Researcher: What is the target, and where does the binder sit?

Modeller: It is Doc, the toxin of a bacterial toxin–antitoxin pair, here from Kitasatospora phosalacinea. The site is mostly helical. Its greasy part includes V11, A12, V13, L76, L77 and F81, with F86 and L88 on a nearby loop. Around that lie acids, among them D8, D9, E73 and D83, and two arginines, R66 and R69.

Researcher: Here are the two starting sequences.
Target: MTVHLALDDIVAVTGDEHLVKDAGVLESALHRPQSAMFGVESYPDVWEKAAALADSLANNHPLHDRNKRTAYEAVLLFLHFNDEPFRLPEDPDAPGEHMVAVATHRFAGIPEAAGALRTLLGR
Starting binder: MSERERFQRYVEIFVSLALDSPDPEEYIKAFARALARRGPDEFAEKFQERLEELYKEYKANSSPDKEEIFREDAIEVANEILDEYEEKGYIEDD

The two are predicted to dock like this:
Amino acid sequence: MTVHLALDDIVAVTGDEHLVKDAGVLESALHRPQSAMFGVESYPDVWEKAAALADSLANNHPLHDRNKRTAYEAVLLFLHFNDEPFRLPEDPDAPGEHMVAVATHRFAGIPEAAGALRTLLGR
Amino acid sequence: MSERERFQRYVEIFVSLALDSPDPEEYIKAFARALARRGPDEFAEKFQERLEELYKEYKANSSPDKEEIFREDAIEVANEILDEYEEKGYIEDD
């Protein structure tokens, strides 16, 4: 079963409970990976779930600041909670560039963003 | 997943998040305070000091295994803190 993030996980990774601007928007973003329609998961693959999570955190702006950075940190924690191995990129600019691409809608959809995320994290 | 298990998972990934941070020392401070927030300030200060010592050792370490050594040591420190938290009732048992 997939382990999903809760609001307290975001507080833990950011270290700042006052960073949350809109708890409802945050909880909605954290819930998106488990979305389903007519019993069919919208994001059945763990990497698509991670990409959907990153998309909502970066674009729905649940935090006062650091939405793109927090989206990336949340992806790493989500993958770890689900025992999915990954490797951090050697290029220190690559994560930020990926998150800018998410925030500026450069991917056609979540499957493409998930593929890019796999490449970013060595999978 | 229990609250204790979530805390252990945070610590397991802590080194990756800290080393990827633009300011690892500030991340370590914020992380220690966030993780220890249910206890007295002295627990957060103790945890922060222990993690800061480990980070100094990491920076001075020339071994190719230094990141894994840092991670293993941080997990050990965190388990000591979490055991005390559990004994004092600051987090729920499973």
């Amino acid at each position: 079963m997939t382990v999903h993030l809760a609001l307290d996980d975001i507080v833990a990774v950011t270290g700042d409970e006052h960073l949350v601007k809109d708890a409802g928007v945050l909880e909605s973003a954290l819930h998106r990976p488990q979305s389903a329609m007519f019993g069919v998961e919208s994001y059945p693959d763990v990497w698509e779930k991670a990409a959907a999570l990153a998309d909502s955190l970066a674009n729905n702006h649940p935090l006062h600041d650091r939405n793109k950075r927090t989206a990336y940190e949340a992806v790493l924690l989500f993958l770890h909670f689900n025992d999915e191995p990954f490797r951090l990129p050697e290029d220190p600019d690559a994560p930020g560039e990926h998150m800018v691409a998410v925030a500026t809608h450069r991917f056609a959809g979540i499957p493409e963003a998930a593929g890019a995320l796999r490449t970013l994290l060595g999978r | 997943m229990s609250e204790r298990e979530r805390f252990q998972r945070y610590v397991e990934i802590f080194v990756s998040l800290a080393l990827d941070s633009p300011d690892p020392e500030e991340y370590i401070k914020a992380f220690a305070r966030a993780l220890a927030r249910r206890g007295p300030d002295e627990f957060a200060e103790k945890f922060q000091e222990r993690l800061e010592e480990l980070y100094k050792e990491y920076k001075a370490n020339s071994s190719p295994d230094k990141e894994e050594i840092f991670r293993e040591d941080a997990i050990e420190v965190a388990n000591e803190i979490l055991d005390e938290y559990e004994e004092k009732g600051y987090i729920e048992d499973d």
How does this 94-residue binder hold on at the outset?

Modeller: Mainly through helix 1. The binder's R6 pairs with the target's D9, and its R9 with D83. Y10 hydrogen-bonds to D9, while I13 and L17 cover L76 and its neighbours. On helix 2, A34 rests on A12 and G15, and R37 pairs with D8. Both the structures and the rankings are computed, and no affinity has been measured.

Researcher: The first trial is D20->F. On helix 1 of the binder, D20 only grazes the target's Y72 and L88. Is the D20->F variant predicted to be the better binder here?

Modeller: No, it is predicted to be far worse, so the starting design stays the current lead. The model finds no reliable placement for this variant, so there are no new contacts to read. Phenylalanine should suit L88 on polarity alone, and the contacts don't explain the failure.

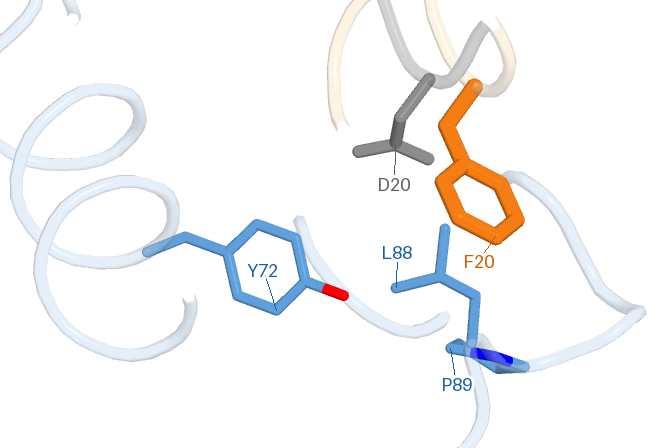
Close-up of the binder's D20->F, laid onto the earlier design's placement, with the old side chain gray, the new one orange and the target's Y72, L88 and P89 blue. Dashes in these pictures mark polar contacts in a single prediction; some don't hold up in repeat predictions, and the text doesn't count them.

Researcher: Next comes M1->Q + I13->R + S16->Y + Y27->R. M1 touches the target's V3 and F81, and I13 sits against L76, L77 and H80. S16 is just within reach of L88, and Y27 of V13 and E73. Do these swaps make this a weaker predicted binder?

Modeller: Yes, far weaker by prediction, and the lead is unchanged. Again the model can't place the binder with confidence. I13->R brings a positive charge to a greasy patch, which probably hurts, but four swaps came together and none can be blamed alone.

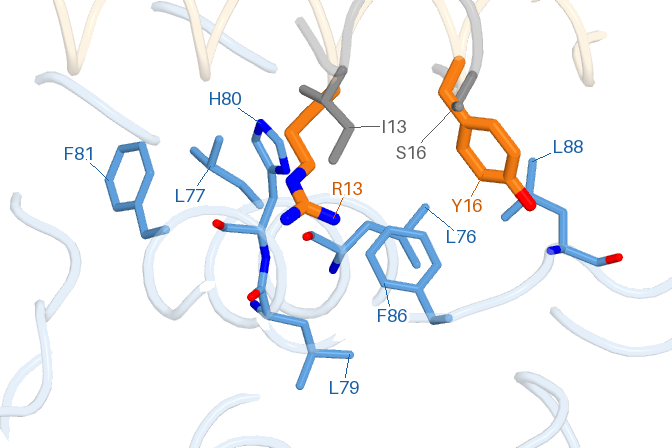
Close-up of the binder's I13->R and S16->Y, laid onto the earlier design's placement, with the target's L76, L77, L79, H80, F81, F86 and L88.

Researcher: Now R6->H + R9->L + F31->R + A34->V. R6 pairs with the target's D9 and packs on F81. R9 pairs with D83, hydrogen-bonds to the backbone of H80, and packs on H80 and F81. F31 brushes A12, and A34 sits on A12 and G15. Is the target expected to be bound less tightly afterwards?

Modeller: Yes, much less tightly by prediction, so none of the four is kept. No dependable interface is predicted. R9->L removes the positive charge facing D83, a likely cost, though the trial can't separate it from the other three.

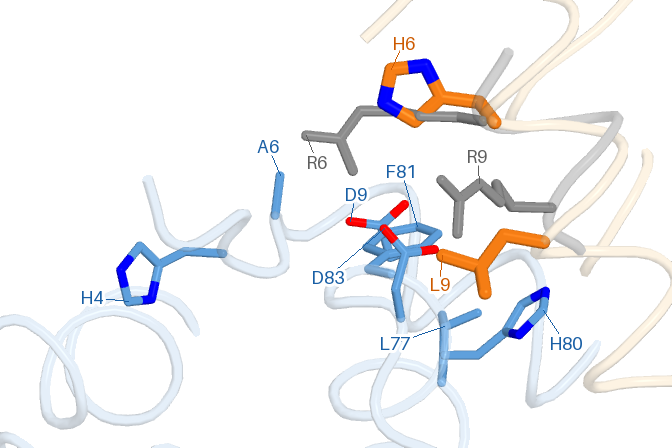
Close-up of the binder's R6->H and R9->L, laid onto the earlier design's placement, with the target's H4, A6, D9, L77, H80, F81 and D83.

Researcher: The following trial is Y10->F + L17->I + D20->N + Y27->F. Y10 hydrogen-bonds to the target's D9 and packs on D9, A12, L77 and F81. L17 packs on E73 and L76, while D20 and Y27 make only the light contacts already described. Is this variant predicted to be the better binder?

Modeller: No, it is predicted to be far worse, and the lead stands. The predicted complex is too uncertain to give contacts. Y10->F gives up the hydroxyl, and with it the side chain's means of hydrogen-bonding to D9. That may matter, but the swaps aren't separated.

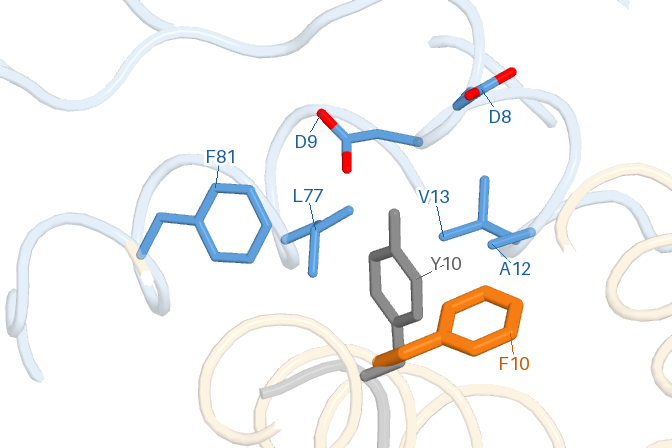
Close-up of the binder's Y10->F, laid onto the earlier design's placement, with the target's D8, D9, A12, V13, L77 and F81.

Researcher: Y10 gets a trial to itself: Y10->W, starting from that same bond to D9 and the packing around it. Does it make this a weaker predicted binder?

Modeller: No, predicted binding is about the same, so the lead keeps Y10. W10 still hydrogen-bonds to D9 and packs on D9, A12, L77 and F81. Tryptophan is also a large aromatic with a polar NH, which probably explains why it can stand in.

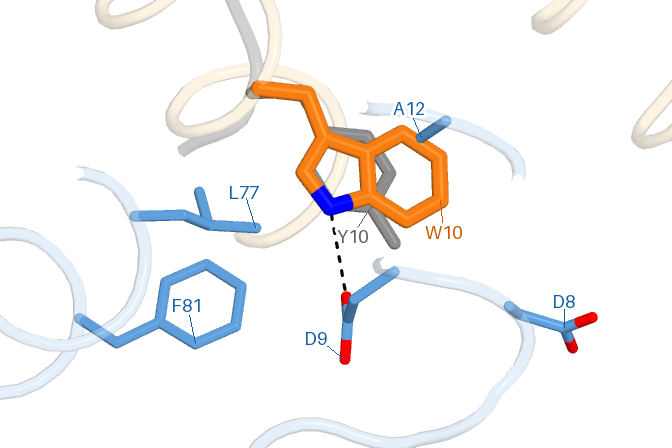
Close-up of the binder's Y10->W, with the target's D8, D9, A12, L77 and F81.

Researcher: Then R9->K + S16->L + P22->N + A30->T. R9 holds D83 and the backbone of H80. S16 hardly meets L88, P22 just reaches R69, and A30 lies near T14 and G15. Is the target expected to be bound less tightly?

Modeller: No, more tightly by prediction, and all four swaps enter the new lead. K9 keeps every contact R9 had. L16 now packs on the target's F86 and L88, while N22 and T30 have no steady contact. D20 also settles on L88, and Y27 hydrogen-bonds to E73. A greasy side chain facing F86 and L88 is a plausible gain, though the trial doesn't isolate it.

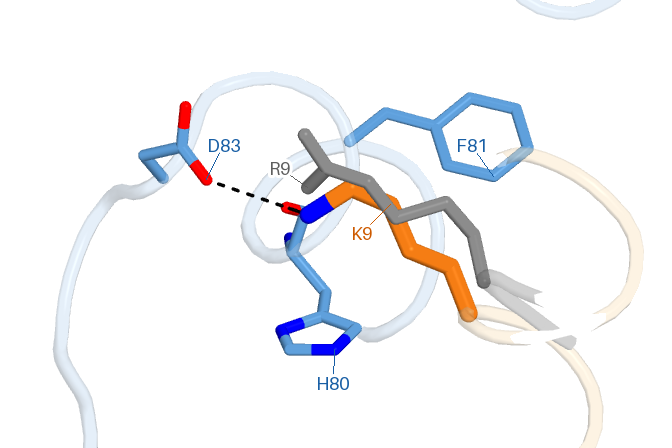
Close-up of the binder's R9->K, with the target's H80, F81 and D83.

Researcher: On that lead, the trial is M1->L + K9->L + L17->I + D20->M. M1 now touches only F81. K9 pairs with D83 and bonds to the backbone of H80, L17 packs on E73 and L76, and D20 packs on L88. Is this variant predicted to be better?

Modeller: No, it is predicted to be far worse, so the lead keeps its residues. L9 still packs on H80 and F81 but loses the salt bridge and the hydrogen bond. L1 touches V3 and F81, I17 keeps L17's contacts, and M20 only skims L88. The lost charge at position 9 is the clearest change, but it isn't proven to be the cause.

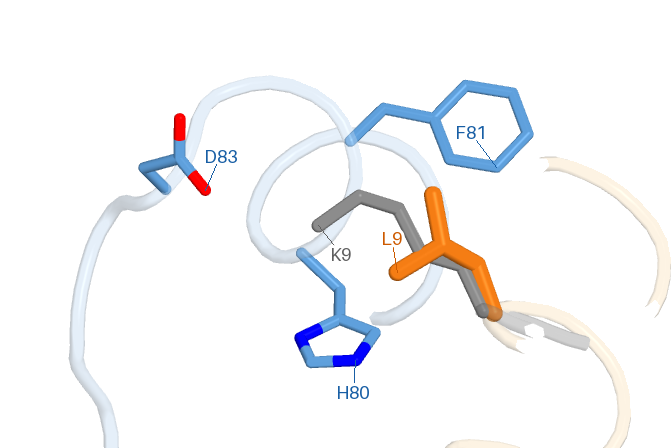
Close-up of the binder's K9->L, with the target's H80, F81 and D83.

Researcher: Next is Y10->F + I13->K. Y10 bonds to D9, and I13 lies on L76, L77 and H80. Do the two swaps make a weaker predicted binder?

Modeller: Yes, far weaker by prediction, and neither is kept. The model offers no trustworthy interface. Lysine's charge probably fits poorly beside L76 and L77, but the loss of Y10's hydroxyl came with it.

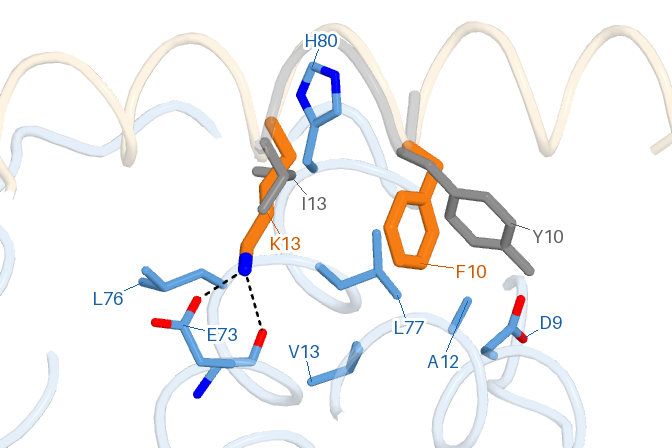
Close-up of the binder's Y10->F and I13->K, with the target's D9, A12, V13, E73, L76, L77 and H80.

Researcher: Now M1->E + L16->Q. M1 packs on the target's F81, and L16 on F86 and L88. Is the target expected to be held less tightly?

Modeller: Yes, much less tightly by prediction, and the lead is untouched. The binder's position can't be predicted reliably. Both swaps put polar groups where greasy ones met greasy neighbours, a likely handicap, but their shares are unknown.

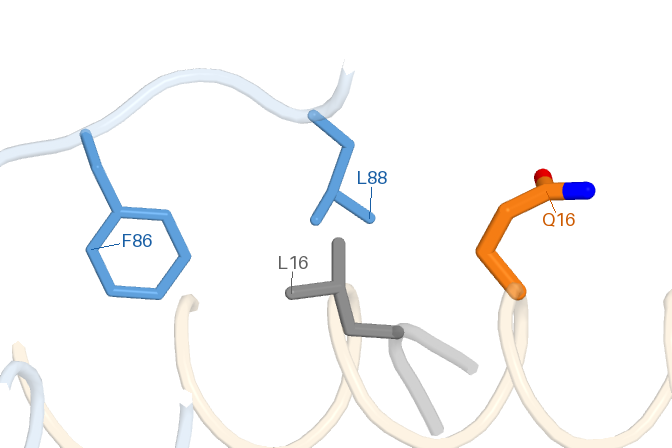
Close-up of the binder's L16->Q, with the target's F86 and L88.

Researcher: The next set is R6->L + K9->R + E12->D + Y27->R. R6 pairs with D9 and K9 with D83. E12 hydrogen-bonds to H80 and packs on it, and Y27 hydrogen-bonds to E73. Is this variant predicted to be the better binder?

Modeller: No, it is predicted to be far worse, so the lead remains. L6 has no steady contact. R9 keeps D83 but bonds to the backbone of F81 instead of H80. D12 keeps its hydrogen bond, and R27 pairs with E73 but sits near R69, a like charge. Losing R6's pairing with D9 is a reasonable suspect, not an isolated one.

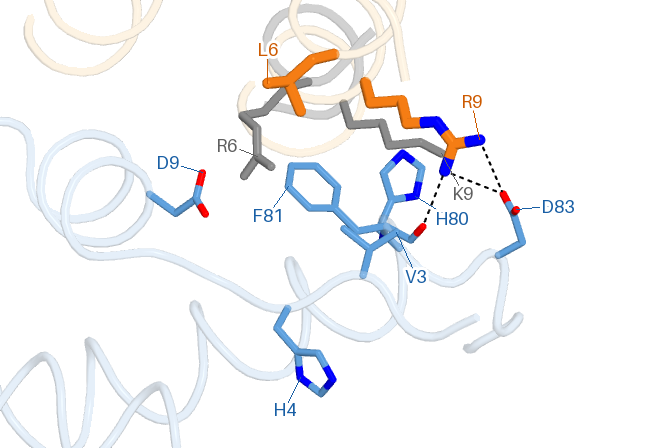
Close-up of the binder's K9->R and R6->L, with the target's V3, H4, D9, H80, F81 and D83.

Researcher: Then M1->Y + Y10->V + E12->Q + I13->M. M1 packs on F81, Y10 bonds to D9, E12 bonds to H80, and I13 covers L76, L77 and H80. Do these swaps weaken the predicted binding?

Modeller: Yes, greatly by prediction, and all four are dropped. V10 touches only L77, and its bond to D9 is gone. M13 loses H80, Q12 keeps E12's contacts, and Y1 gains a hydrogen bond to the backbone of F81. Valine is small and has no polar group to offer D9, which likely contributes.

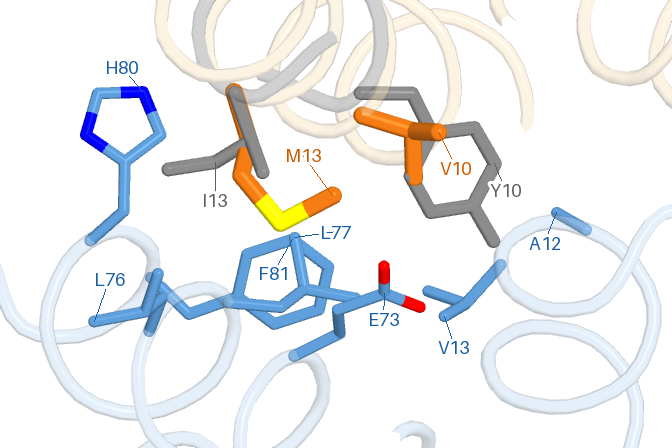
Close-up of the binder's Y10->V and I13->M, with the target's A12, V13, E73, L76, L77, H80 and F81.

Researcher: D20->F returns, now as D20->F + E26->W. In the current lead D20 packs on L88, and E26, on helix 2, has no steady contact. Is the target expected to be bound less tightly?

Modeller: No, more tightly by prediction, and both swaps are carried forward. F20 packs on L88 and E90, and W26 on R66 and R69. N22 now meets P92 and D93. Added aromatic surface may help, but the swaps aren't separated. D20->F alone did badly in the starting design, so its effect seems to depend on its surroundings.

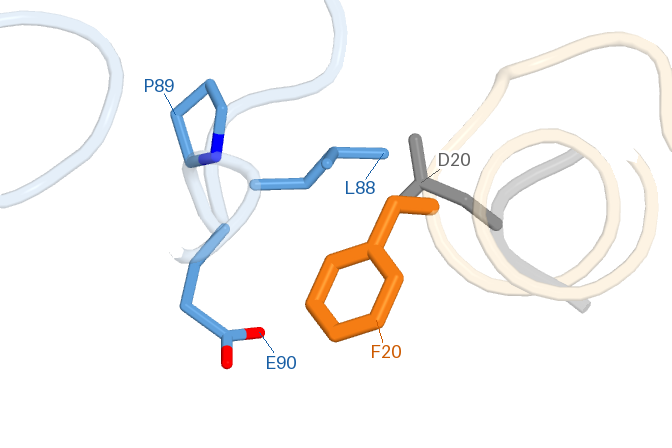
Close-up of the binder's D20->F, with the target's L88, P89 and E90.

Researcher: A single swap follows, R37->L. R37 pairs with the target's D8 and packs on V11. Is the R37->L variant predicted to be the better binder?

Modeller: Yes, it is predicted to be better, and L37 joins the lead. It only lightly meets V11 and E17, and the salt bridge to D8 is gone. T30 now packs on T14, and R33 on G15. These small gains don't clearly explain the result, but the pairing with D8 appears dispensable.

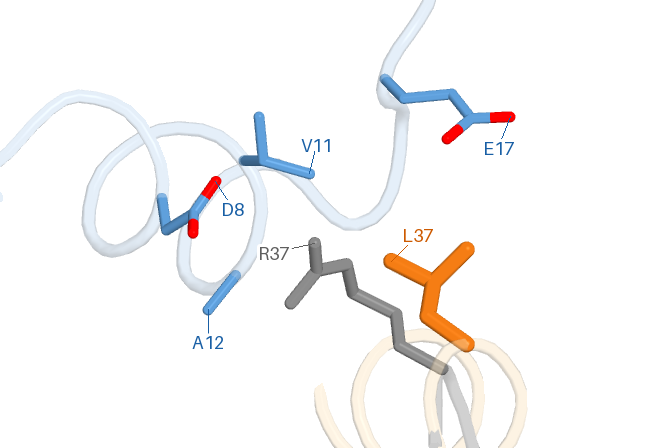
Close-up of the binder's R37->L, with the target's D8, V11, A12 and E17.

Researcher: Next, F14->Y + L17->F. F14 packs on the target's V13, and L17 on Y72 and L76. Does this make a weaker predicted binder?

Modeller: Yes, far weaker by prediction, so F14 and L17 stay. Y14 keeps V13 and adds hydrogen bonds to the backbone of A12 and V13. F17 packs on E73 and L76 but no longer on Y72. The added bonds clearly don't rescue it. The larger ring at 17 may fit badly, though the contacts don't settle it.

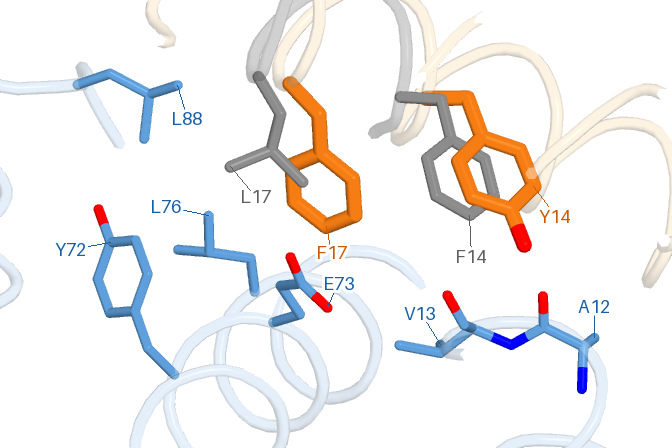
Close-up of the binder's L17->F and F14->Y, with the target's A12, V13, Y72, E73, L76 and L88.

Researcher: Then F7->W + I13->V + R33->E + I75->L. F7 and I75 have no steady contact, I13 covers L76, L77 and H80, and R33 rests on G15. Is the target expected to be bound less tightly?

Modeller: No, more tightly by prediction, and all four enter the lead. W7 now packs on A12. V13 keeps all of I13's contacts, E33 stays on G15, and L75 still touches nothing steadily. W7's new contact is a possible source of the gain, but the trial doesn't single it out.

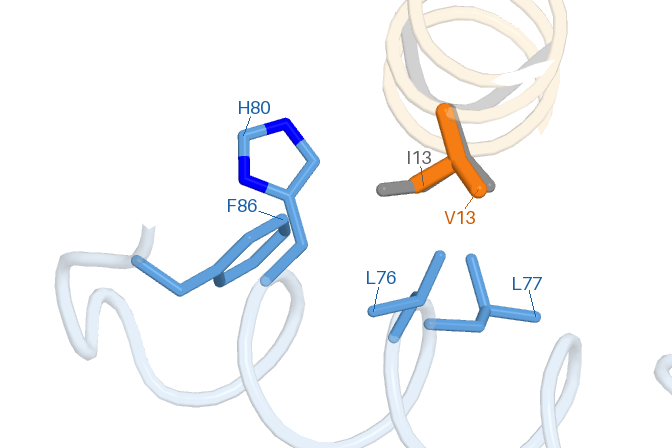
Close-up of the binder's I13->V, with the target's L76, L77, H80 and F86.

Researcher: The last trial is F20->W. F20 packs on the target's L88. Is this variant predicted to be better?

Modeller: No, it is predicted to be comparable, so F20 stays. W20 packs on L88 and E90. Both side chains are large, greasy aromatics, which probably explains the tie.

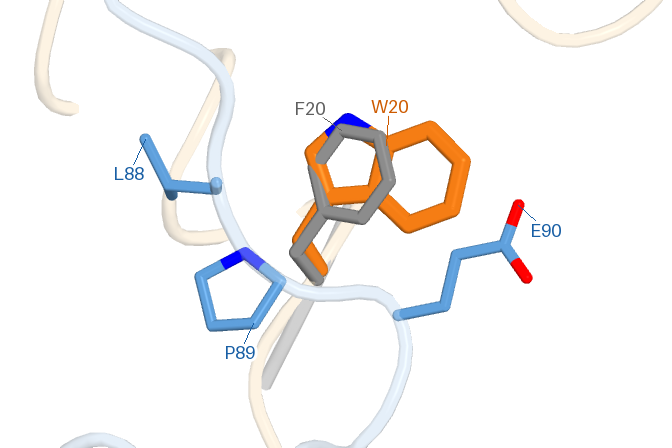
Close-up of the binder's F20->W, with the target's L88, P89 and E90.

Researcher: So which design finishes as the overall best?

Modeller: The one with F7->W, I13->V, R33->E and I75->L added to the earlier gains. It is predicted to be far better than the start.
Final binder: MSERERWQKYVEVFVLLALFSNDPEWYIKTFAEALALRGPDEFAEKFQERLEELYKEYKANSSPDKEEIFREDALEVANEILDEYEEKGYIEDD

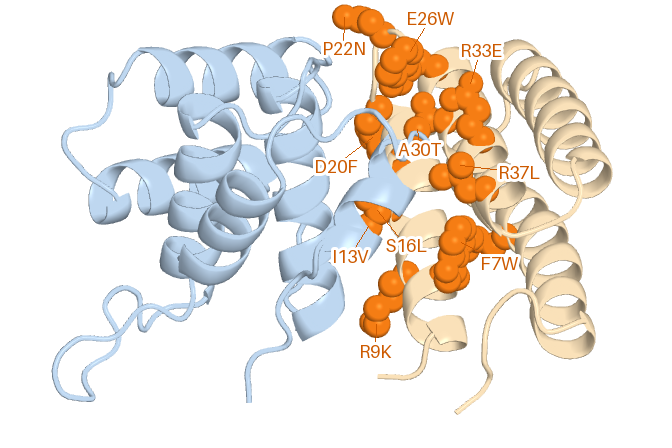
The whole final complex, with the target pale blue, the binder pale orange, and the side chains that differ from the start shown as orange spheres.

Researcher: What does this target want from a binder?

Modeller: The predictions favor a helix 1 that matches charge at one end and grease further along. At position 9, keep a positive side chain for D83; lysine and arginine both serve, while leucine appears only in losing sets. Keep R6 for D9, since histidine and leucine also appear only in losing sets. At position 10, use a large aromatic that can hydrogen-bond to D9: tyrosine and tryptophan rank alike, and sets with phenylalanine or valine do far worse.

At position 13, a compact greasy residue, isoleucine or valine, suits L76 and L77; avoid lysine and arginine. Leucine is the safest choice at 17, and at 16 it suits F86 and L88. At 20, phenylalanine or tryptophan works in the later design, but phenylalanine alone failed in the first. On helix 2, W26 came in with a gain, and L37 improved the prediction by itself, so not every acid on the target needs a partner.

Most of these lessons come from swaps made together, so they are leads to test one at a time.